Designing an antibody Fv against ALBA3

A phenylalanine projects from a helix of the Plasmodium falciparum endonuclease ALBA3, offering its aromatic ring to an approaching antibody. Hydrophobic residues and arginines share the helix, and a polar strand and loop lie alongside.

Target sequence: MASTEEVSQERSENSIQVSMTKKPTFYARIGKRMFTGNEEKNPFDEVIITGLGNATKIAIGAASIMEKEDIGQIVKVQTAYFSSDRINRRIPKITIVLKKHPDFVAN

Starting Fv: VH: EVQLVESGAEVKKPGSSVKVSCKASGYRFSFYIIHWVRQAPGQGLEWMGGILAILDETYYAQKFQGRVTITADESTSTAYMELSSLRSEDTAVYYCARLDVSGDDGLDVWGQGTTVTVSS VL: QSALTQPASVSGSLGQSVTISCTGTSSDVGRYDVKSWYQQHPGKAPNLMIYETDRASGVSNRFSGSKSGNTASLTISGLQAEDEADYYCSSNPNSESVVFGGGTKLTVL

Predicted complex (target, then binder):
Amino acid sequence: MASTEEVSQERSENSIQVSMTKKPTFYARIGKRMFTGNEEKNPFDEVIITGLGNATKIAIGAASIMEKEDIGQIVKVQTAYFSSDRINRRIPKITIVLKKHPDFVAN
Amino acid sequence: EVQLVESGAEVKKPGSSVKVSCKASGYRFSFYIIHWVRQAPGQGLEWMGGILAILDETYYAQKFQGRVTITADESTSTAYMELSSLRSEDTAVYYCARLDVSGDDGLDVWGQGTTVTVSS
Amino acid sequence: QSALTQPASVSGSLGQSVTISCTGTSSDVGRYDVKSWYQQHPGKAPNLMIYETDRASGVSNRFSGSKSGNTASLTISGLQAEDEADYYCSSNPNSESVVFGGGTKLTVL
């Protein structure tokens, strides 16, 4: 049976769910800021990027930019199919976990 | 409880400025664009601009470029909209509303509105 | 001229259905797809009713949204007195801006 534990992780503070309406560079900039932090918020050690359906390419693009620019290192890529009562078919989902690059600025 | 609470009504003279605040609670403020939308009496909704605090980016409607300044303070989860060189045509209710950058959900939470009256 | 065109007013009797249309301007970029519908009662802030074609949380199933080409439609079935309000469609022509239609006043007879 599907575990109820997975539902509690949908909107974690260190996650970004991407959409088709924005470019991969947009989400890469957000991921960078999550690794940077600010005076009020500690930087995250990991960033999670997710994409559903056609947005999977945006998620991949954002993660690829972050790795190419030495912002993060991809440590896990997971693919699955998402389905719900509203959707009469299976939708691809990608989940990409990045760890802060060891040479990333100020941390 | 997710909320946006705006500052109180203001009466201003032509040529002055007004600064409206929008305090957020119950969610991750920095990951939402706070949009500002005004409505003159008997008129429709008019977008003015917005701010995305996590990227420190502001967006302005062309009509208001040069007169509106939108800022945010992450430590207090508060966005501000300042409109300068006020005219009688700026009499309106000013709303803030949020838009989630982690997904497209529409403007799902609105402030209660701030009435600004510009009269001589 | 507004990029989103709505009728200025519509009316219907209690228990009937009405449909409010919203048509985006066709352009080189094709970015004026209607994304959402808002209901506004007098003196109140707008309230999100429909995103894309899905109802927002807590919205009655009497409200439904549909799209065909550059035209989106909001249909309200089983009209009730409290449905009397202004209705706005909205689009995000680029990812950081918002455009509203001119609004439609719904009168329940």
């Amino acid at each position: 049976m599907a575990s109820t534990e997975e539902v509690s992780q949908e909107r974690s503070e260190n996650s970004i769910q991407v959409s088709m309406t924005k470019k991969p560079t947009f989400y890469a900039r957000i991921g960078k800021r999550m690794f940077t932090g600010n005076e009020e918020k500690n930087p995250f050690d990991e960033v999670i990027i997710t994409g559903l359906g056609n947005a999977t390419k945006i998620a991949i693009g954002a993660a690829s930019i972050m790795e190419k620019e030495d912002i993060g290192q991809i440590v896990k890529v997971q693919t699955a199919y998402f389905s719900s009562d509203r959707i009469n078919r299976r939708i691809p989902k990608i989940t990409i976990v990045l760890k802060k690059h060891p040479d990333f600025v100020a941390n | 409880e997710v909320q946006l609470v705006e500052s109180g009504a203001e009466v201003k003279k032509p040529g002055s400025s007004v600064k409206v605040s929008c305090k957020a609670s119950g969610y991750r403020f920095s990951f939402y664009i706070i949009h500002w939308v005004r409505q003159a009496p008997g008129q429709g909704l008019e977008w003015m601009g917005g701010i995305l605090a996590i990227l420190d980016e502001t967006y302005y409607a062309q009509k208001f470029q040069g007169r509106v300044t939108i800022t945010a303070d992450e430590s207090t989860s508060t966005a501000y909209m300042e409109l300068s060189s006020l005219r009688s045509e700026d009499t309106a209710v000013y709303y803030c509303a949020r838009l989630d950058v982690s997904g497209d959900d529409g403007l799902d939470v609105w402030g209660q509105g701030t009435t600004v009256t510009v009269s001589s | 001229q507004s990029a989103l065109t709505q009728p200025a007013s519509v009316s219907g009797s209690l228990g009937q259905s009405v449909t409010i249309s919203c048509t985006g301007t066709s352009s080189d970029v094709g970015r004026y797809d209607v994304k959402s519908w808002y209901q506004q009662h007098p003196g109140k802030a707008p309230n999100l009713m429909i995103y894309e074609t899905d109802r927002a949380s807590g919205v009655s199933n009497r409200f439904s949204g549909s799209k065909s080409g550059n035209t989106a439609s909001l249909t309200i079935s089983g009209l009730q007195a409290e449905d009397e309000a202004d209705y706005y469609c909205s689009s995000n022509p680029n990812s950081e801006s918002v455009v509203f239609g001119g609004g439609t006043k719904l009168t329940v007879l």

Every structure and outcome here is a computer prediction, untested at the bench. H: and L: mark the antibody's heavy and light chains, and unprefixed residues belong to the target. Numbering is sequential along each chain.

Initially, H:Leu52, H:Leu55 and H:Val101 gather around that ring, Phe26. Nearby, H:Glu57 forms a salt bridge with Arg29, while H:Arg28 hydrogen-bonds to the backbone of Ser12 and Glu13.

1. The first design combines H:isoleucine 54 to aspartate with L:glutamate 96 to phenylalanine. H:Ile54, in CDR-H2, rests against Ile30 and Arg33, and L:Glu96, in CDR-L3, grazes Phe26. The modelled interaction gets far weaker, and no reliable binding arrangement emerges. Placing a charge beside hydrophobic Ile30 is probably costly, although either mutation could contribute.

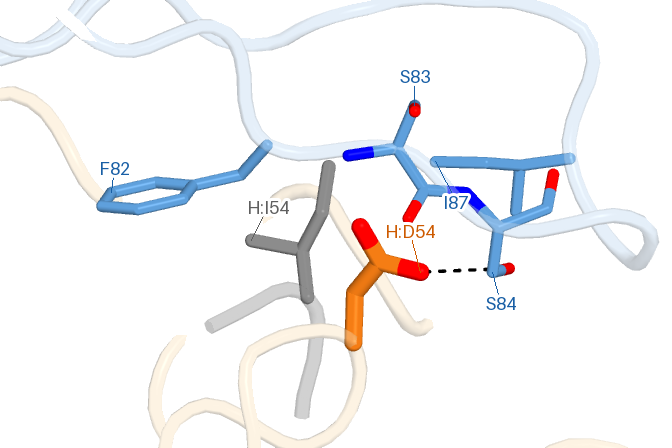
H:isoleucine 54 (gray) to aspartate (orange), with the parent overlaid on the new pose and target Phe82, Ser83, Ser84 and Ile87 in blue. Each close-up shows one of several predicted models, with close polar atoms joined by dashes; the description keeps to bonds found in a majority of the models.

2. Next come H:leucine 55 to tryptophan and H:aspartate 104 to leucine. H:Leu55, in CDR-H2, contacts Phe26, Arg29 and Ile30, while H:Asp104, in CDR-H3, hydrogen-bonds to Ser19. The result is a much weaker modelled interaction, with the antibody's placement uncertain. Crowding at the helix and loss of a polar contact are both plausible causes.

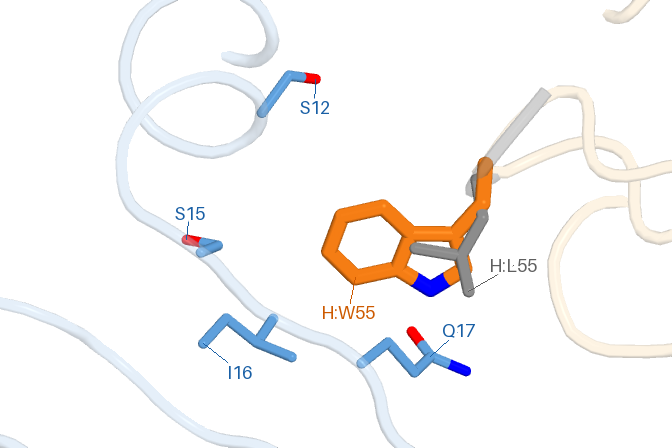
H:leucine 55 to tryptophan, with the parent overlaid on the new pose near Ser12, Ser15, Ile16 and Gln17.

3. This design changes only H:leucine 55 to tyrosine, at the same contact with Phe26, Arg29 and Ile30. Again the modelled interaction weakens sharply, leaving no trustworthy pose. The position may be too confined for a large, rigid ring, which would also fit the tryptophan result.

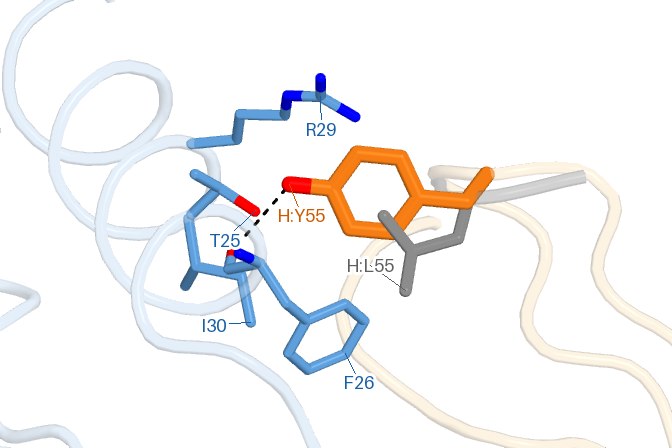
H:leucine 55 to tyrosine, with the parent overlaid on the new pose near Thr25, Phe26, Arg29 and Ile30.

4. In CDR-H3, H:glycine 103 to threonine replaces a residue that just brushes Gln17. The modelled interaction gets stronger, and this becomes the parent sequence, the basis for further mutation. H:Thr103 only skims Gln17 and Ser19, but H:Ser102 gains a hydrogen bond to the Gln17 backbone and H:Asp104 settles against Thr21. Replacing flexible glycine may steady the loop and position these neighbours.

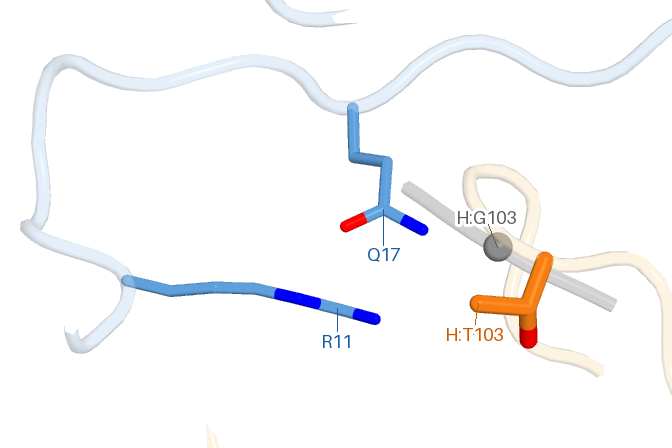
H:glycine 103 to threonine, shown with Arg11 and Gln17.

5. Here H:aspartate 104 to asparagine accompanies L:serine 95 to glutamine. H:Asp104 touches and hydrogen-bonds to Thr21, and L:Ser95, in CDR-L3, makes a backbone hydrogen bond to Lys22. Together they weaken the modelled interaction. L:Gln95 keeps its bond and adds packing against Lys22, but H:Asn104 has no lasting target contact. The lost negative charge may matter, though the mutations are not separated.

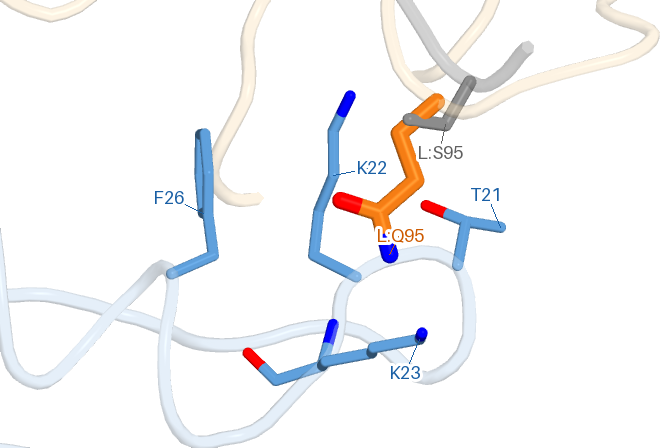
L:serine 95 to glutamine, shown with Thr21, Lys22, Lys23 and Phe26.

6. H:valine 101 to leucine enlarges a CDR-H3 residue that lies against Phe26 and makes a backbone hydrogen bond to Tyr27. The modelled interaction comes out weaker. Leucine retains both contacts and adds a backbone bond to Ser19, yet H:Leu55 loses its hold on Phe26. Branching farther from the backbone may disturb the shared packing around the ring.

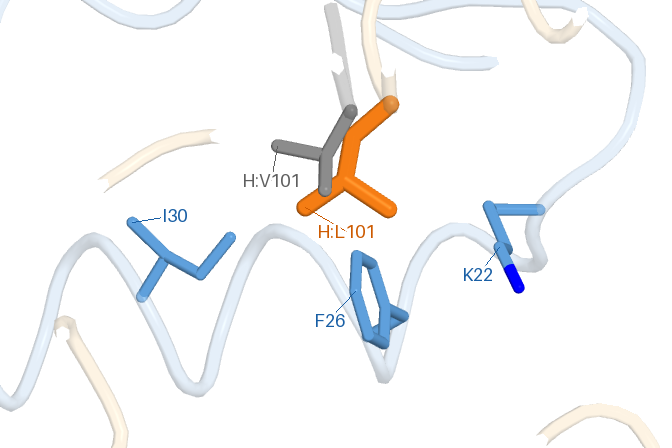
H:valine 101 to leucine, shown with Lys22, Phe26 and Ile30.

7. L:glutamate 96 to aspartate shortens a side chain that, in the current parent sequence, forms a salt bridge with Lys22. Modelled strength is essentially unchanged, and the mutation is not kept. Aspartate scarcely reaches Lys22, suggesting that the bridge contributes little in this setting.

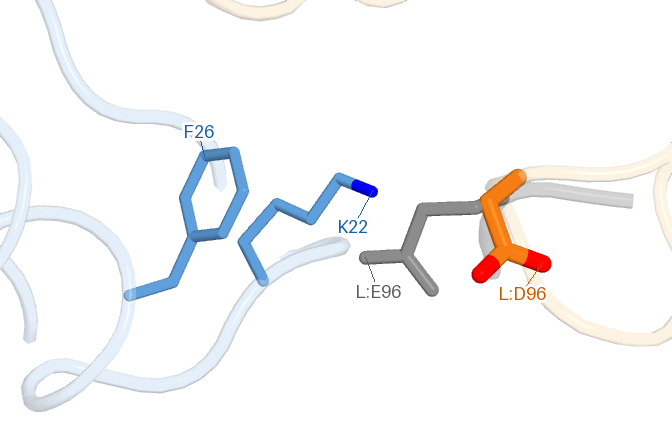
L:glutamate 96 to aspartate, shown with Lys22 and Phe26.

8. In CDR-H1, H:phenylalanine 31 to leucine replaces a ring resting on Ile30 and Met34. A slightly stronger modelled interaction makes this the parent sequence. Leucine preserves both contacts, while H:Arg28 regains packing and a backbone hydrogen bond with Glu13. The smaller hydrophobic side chain may let the loop sit more comfortably.

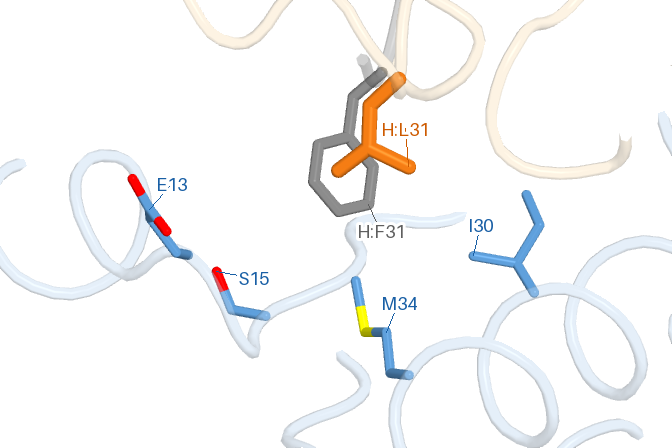
H:phenylalanine 31 to leucine, shown with Glu13, Ser15, Ile30 and Met34.

9. This design pairs H:isoleucine 54 to arginine with L:glutamate 96 to alanine. H:Ile54 now contacts Ile30, Arg33 and Met34, while L:Glu96 lightly touches Lys22 and Phe26. The modelled interaction becomes far weaker, and the complex has no dependable pose. Arginine would bring positive charge to a hydrophobic patch beside Arg33, a likely mismatch, but alanine's share is unknown.

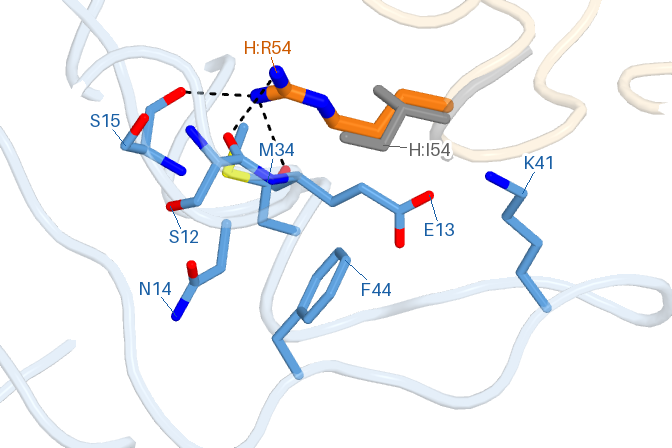
H:isoleucine 54 to arginine, with the parent overlaid on the new pose near Ser12 through Ser15, Met34, Lys41 and Phe44.

10. Two neighbours change together: H:threonine 103 to aspartate and H:aspartate 104 to tyrosine. H:Thr103 grazes Gln17 and Ser19, while H:Asp104 hydrogen-bonds to Thr21 and now forms a salt bridge with Lys22. The modelled interaction weakens. H:Asp103 brushes Arg11, H:Tyr104 lies against Ser19 and Thr21, and H:Arg28 loses two bonds to the target backbone. Aromatic packing may be a poor substitute for the polar contacts, though neither mutation is isolated.

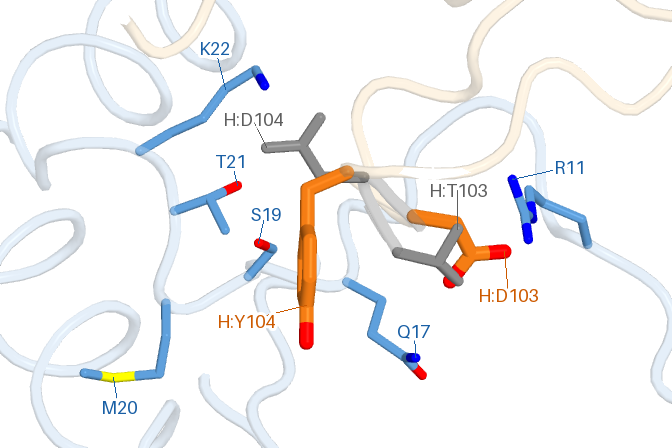
H:threonine 103 to aspartate and H:aspartate 104 to tyrosine, shown with Arg11, Gln17 and Ser19 through Lys22.

11. H:threonine 103 to glutamate revisits the light contact with Gln17 and Ser19. The modelled interaction holds about level, so the parent sequence stays. Glutamate hydrogen-bonds to Gln17, but H:Arg28 loses its Glu13 contacts and H:Ile54 its packing against Arg33. Gains and losses may cancel.

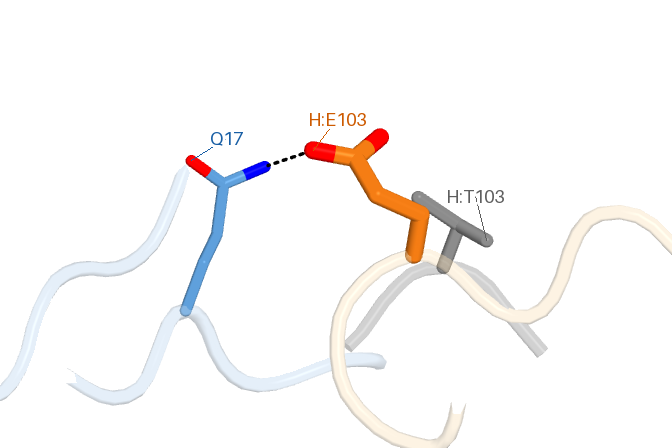
H:threonine 103 to glutamate, shown with Gln17.

12. H:aspartate 104 to alanine changes only the partner of Thr21 and Lys22. The modelled interaction gets weaker. Alanine merely skims Ser19 and Thr21, lacking both the hydrogen bond and the salt bridge, and H:Arg28 again loses two backbone bonds. This suggests that the carboxylate helps anchor CDR-H3, consistent with designs 2, 5 and 10.

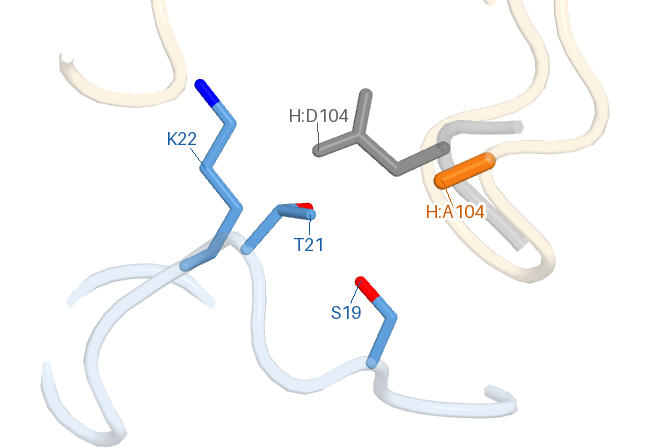
H:aspartate 104 to alanine, shown with Ser19, Thr21 and Lys22.

13. H:isoleucine 54 to aspartate now appears alone, at the contact with Ile30, Arg33 and Met34. A weaker modelled interaction follows. Aspartate makes only glancing contact with Ile30 and Arg33 and none with Met34. Since designs with either charge here fare poorly, this patch probably needs a hydrophobic partner.

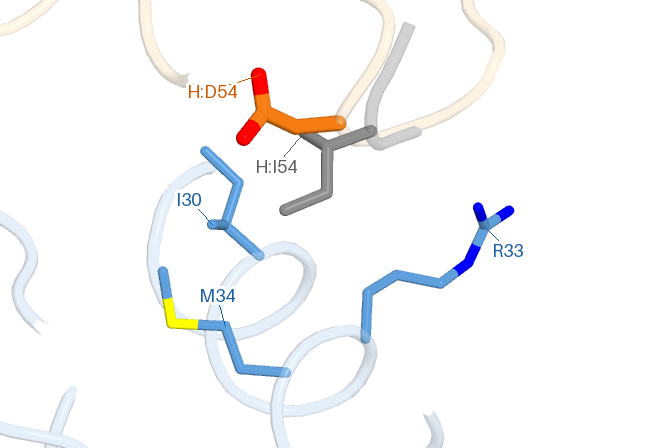
H:isoleucine 54 to aspartate, shown with Ile30, Arg33 and Met34.

14. H:valine 101 to isoleucine joins L:glutamate 96 to aspartate. H:Val101 contacts Phe26 and Tyr27, while L:Glu96 brushes Lys22 and Phe26. The modelled interaction strengthens slightly, and both mutations are kept. H:Ile101 retains valine's contacts, and L:Asp96 forms a salt bridge with Lys22. Unlike leucine, isoleucine shares valine's branching near the backbone, which may preserve the fit. L:Asp96 was neutral in an earlier parent sequence, but neither mutation is isolated in this one.

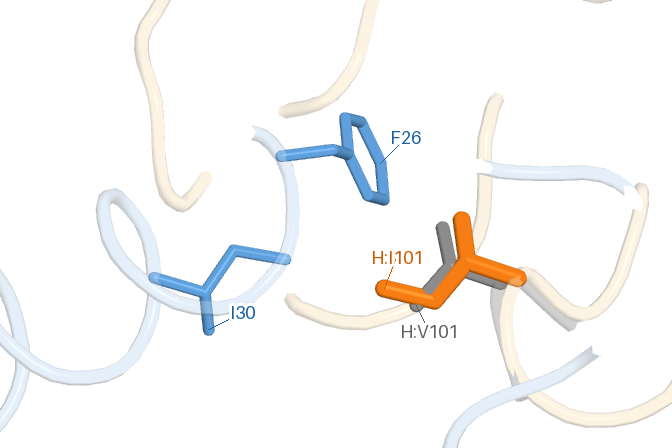
H:valine 101 to isoleucine, shown with Phe26 and Ile30.

Design 14 is the best overall, carrying H:Leu31, H:Ile101, H:Thr103 and L:Asp96. Its modelled interaction is far stronger than the starting design's, with moderate confidence in the predicted interface.

Final Fv: VH: EVQLVESGAEVKKPGSSVKVSCKASGYRFSLYIIHWVRQAPGQGLEWMGGILAILDETYYAQKFQGRVTITADESTSTAYMELSSLRSEDTAVYYCARLDISTDDGLDVWGQGTTVTVSS VL: QSALTQPASVSGSLGQSVTISCTGTSSDVGRYDVKSWYQQHPGKAPNLMIYETDRASGVSNRFSGSKSGNTASLTISGLQAEDEADYYCSSNPNSDSVVFGGGTKLTVL

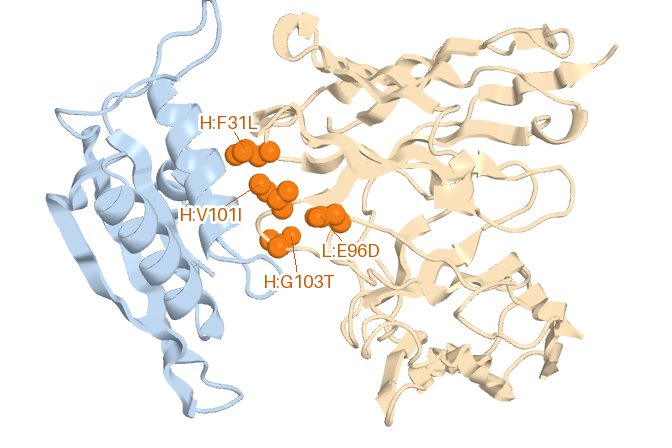
The final complex, with the target pale blue, the antibody pale orange and mutated side chains as orange spheres.

The predictions favor aliphatic side chains against the helix: H:Leu52, H:Leu55 and H:Ile101 around Phe26, H:Ile54 across Ile30 and Met34, and, by a small margin, H:Leu31 at Met34. Along the polar edge, they favor H:Asp104 near Thr21 and Lys22, with threonine or glutamate rather than glycine at H:103. Salt bridges from H:Glu57 to Arg29 and L:Asp96 to Lys22 border the core, although their individual value is unestablished. The predictions argue against charge at H:54, large aromatic rings at H:55, leucine at H:101 and giving up the aspartate at H:104.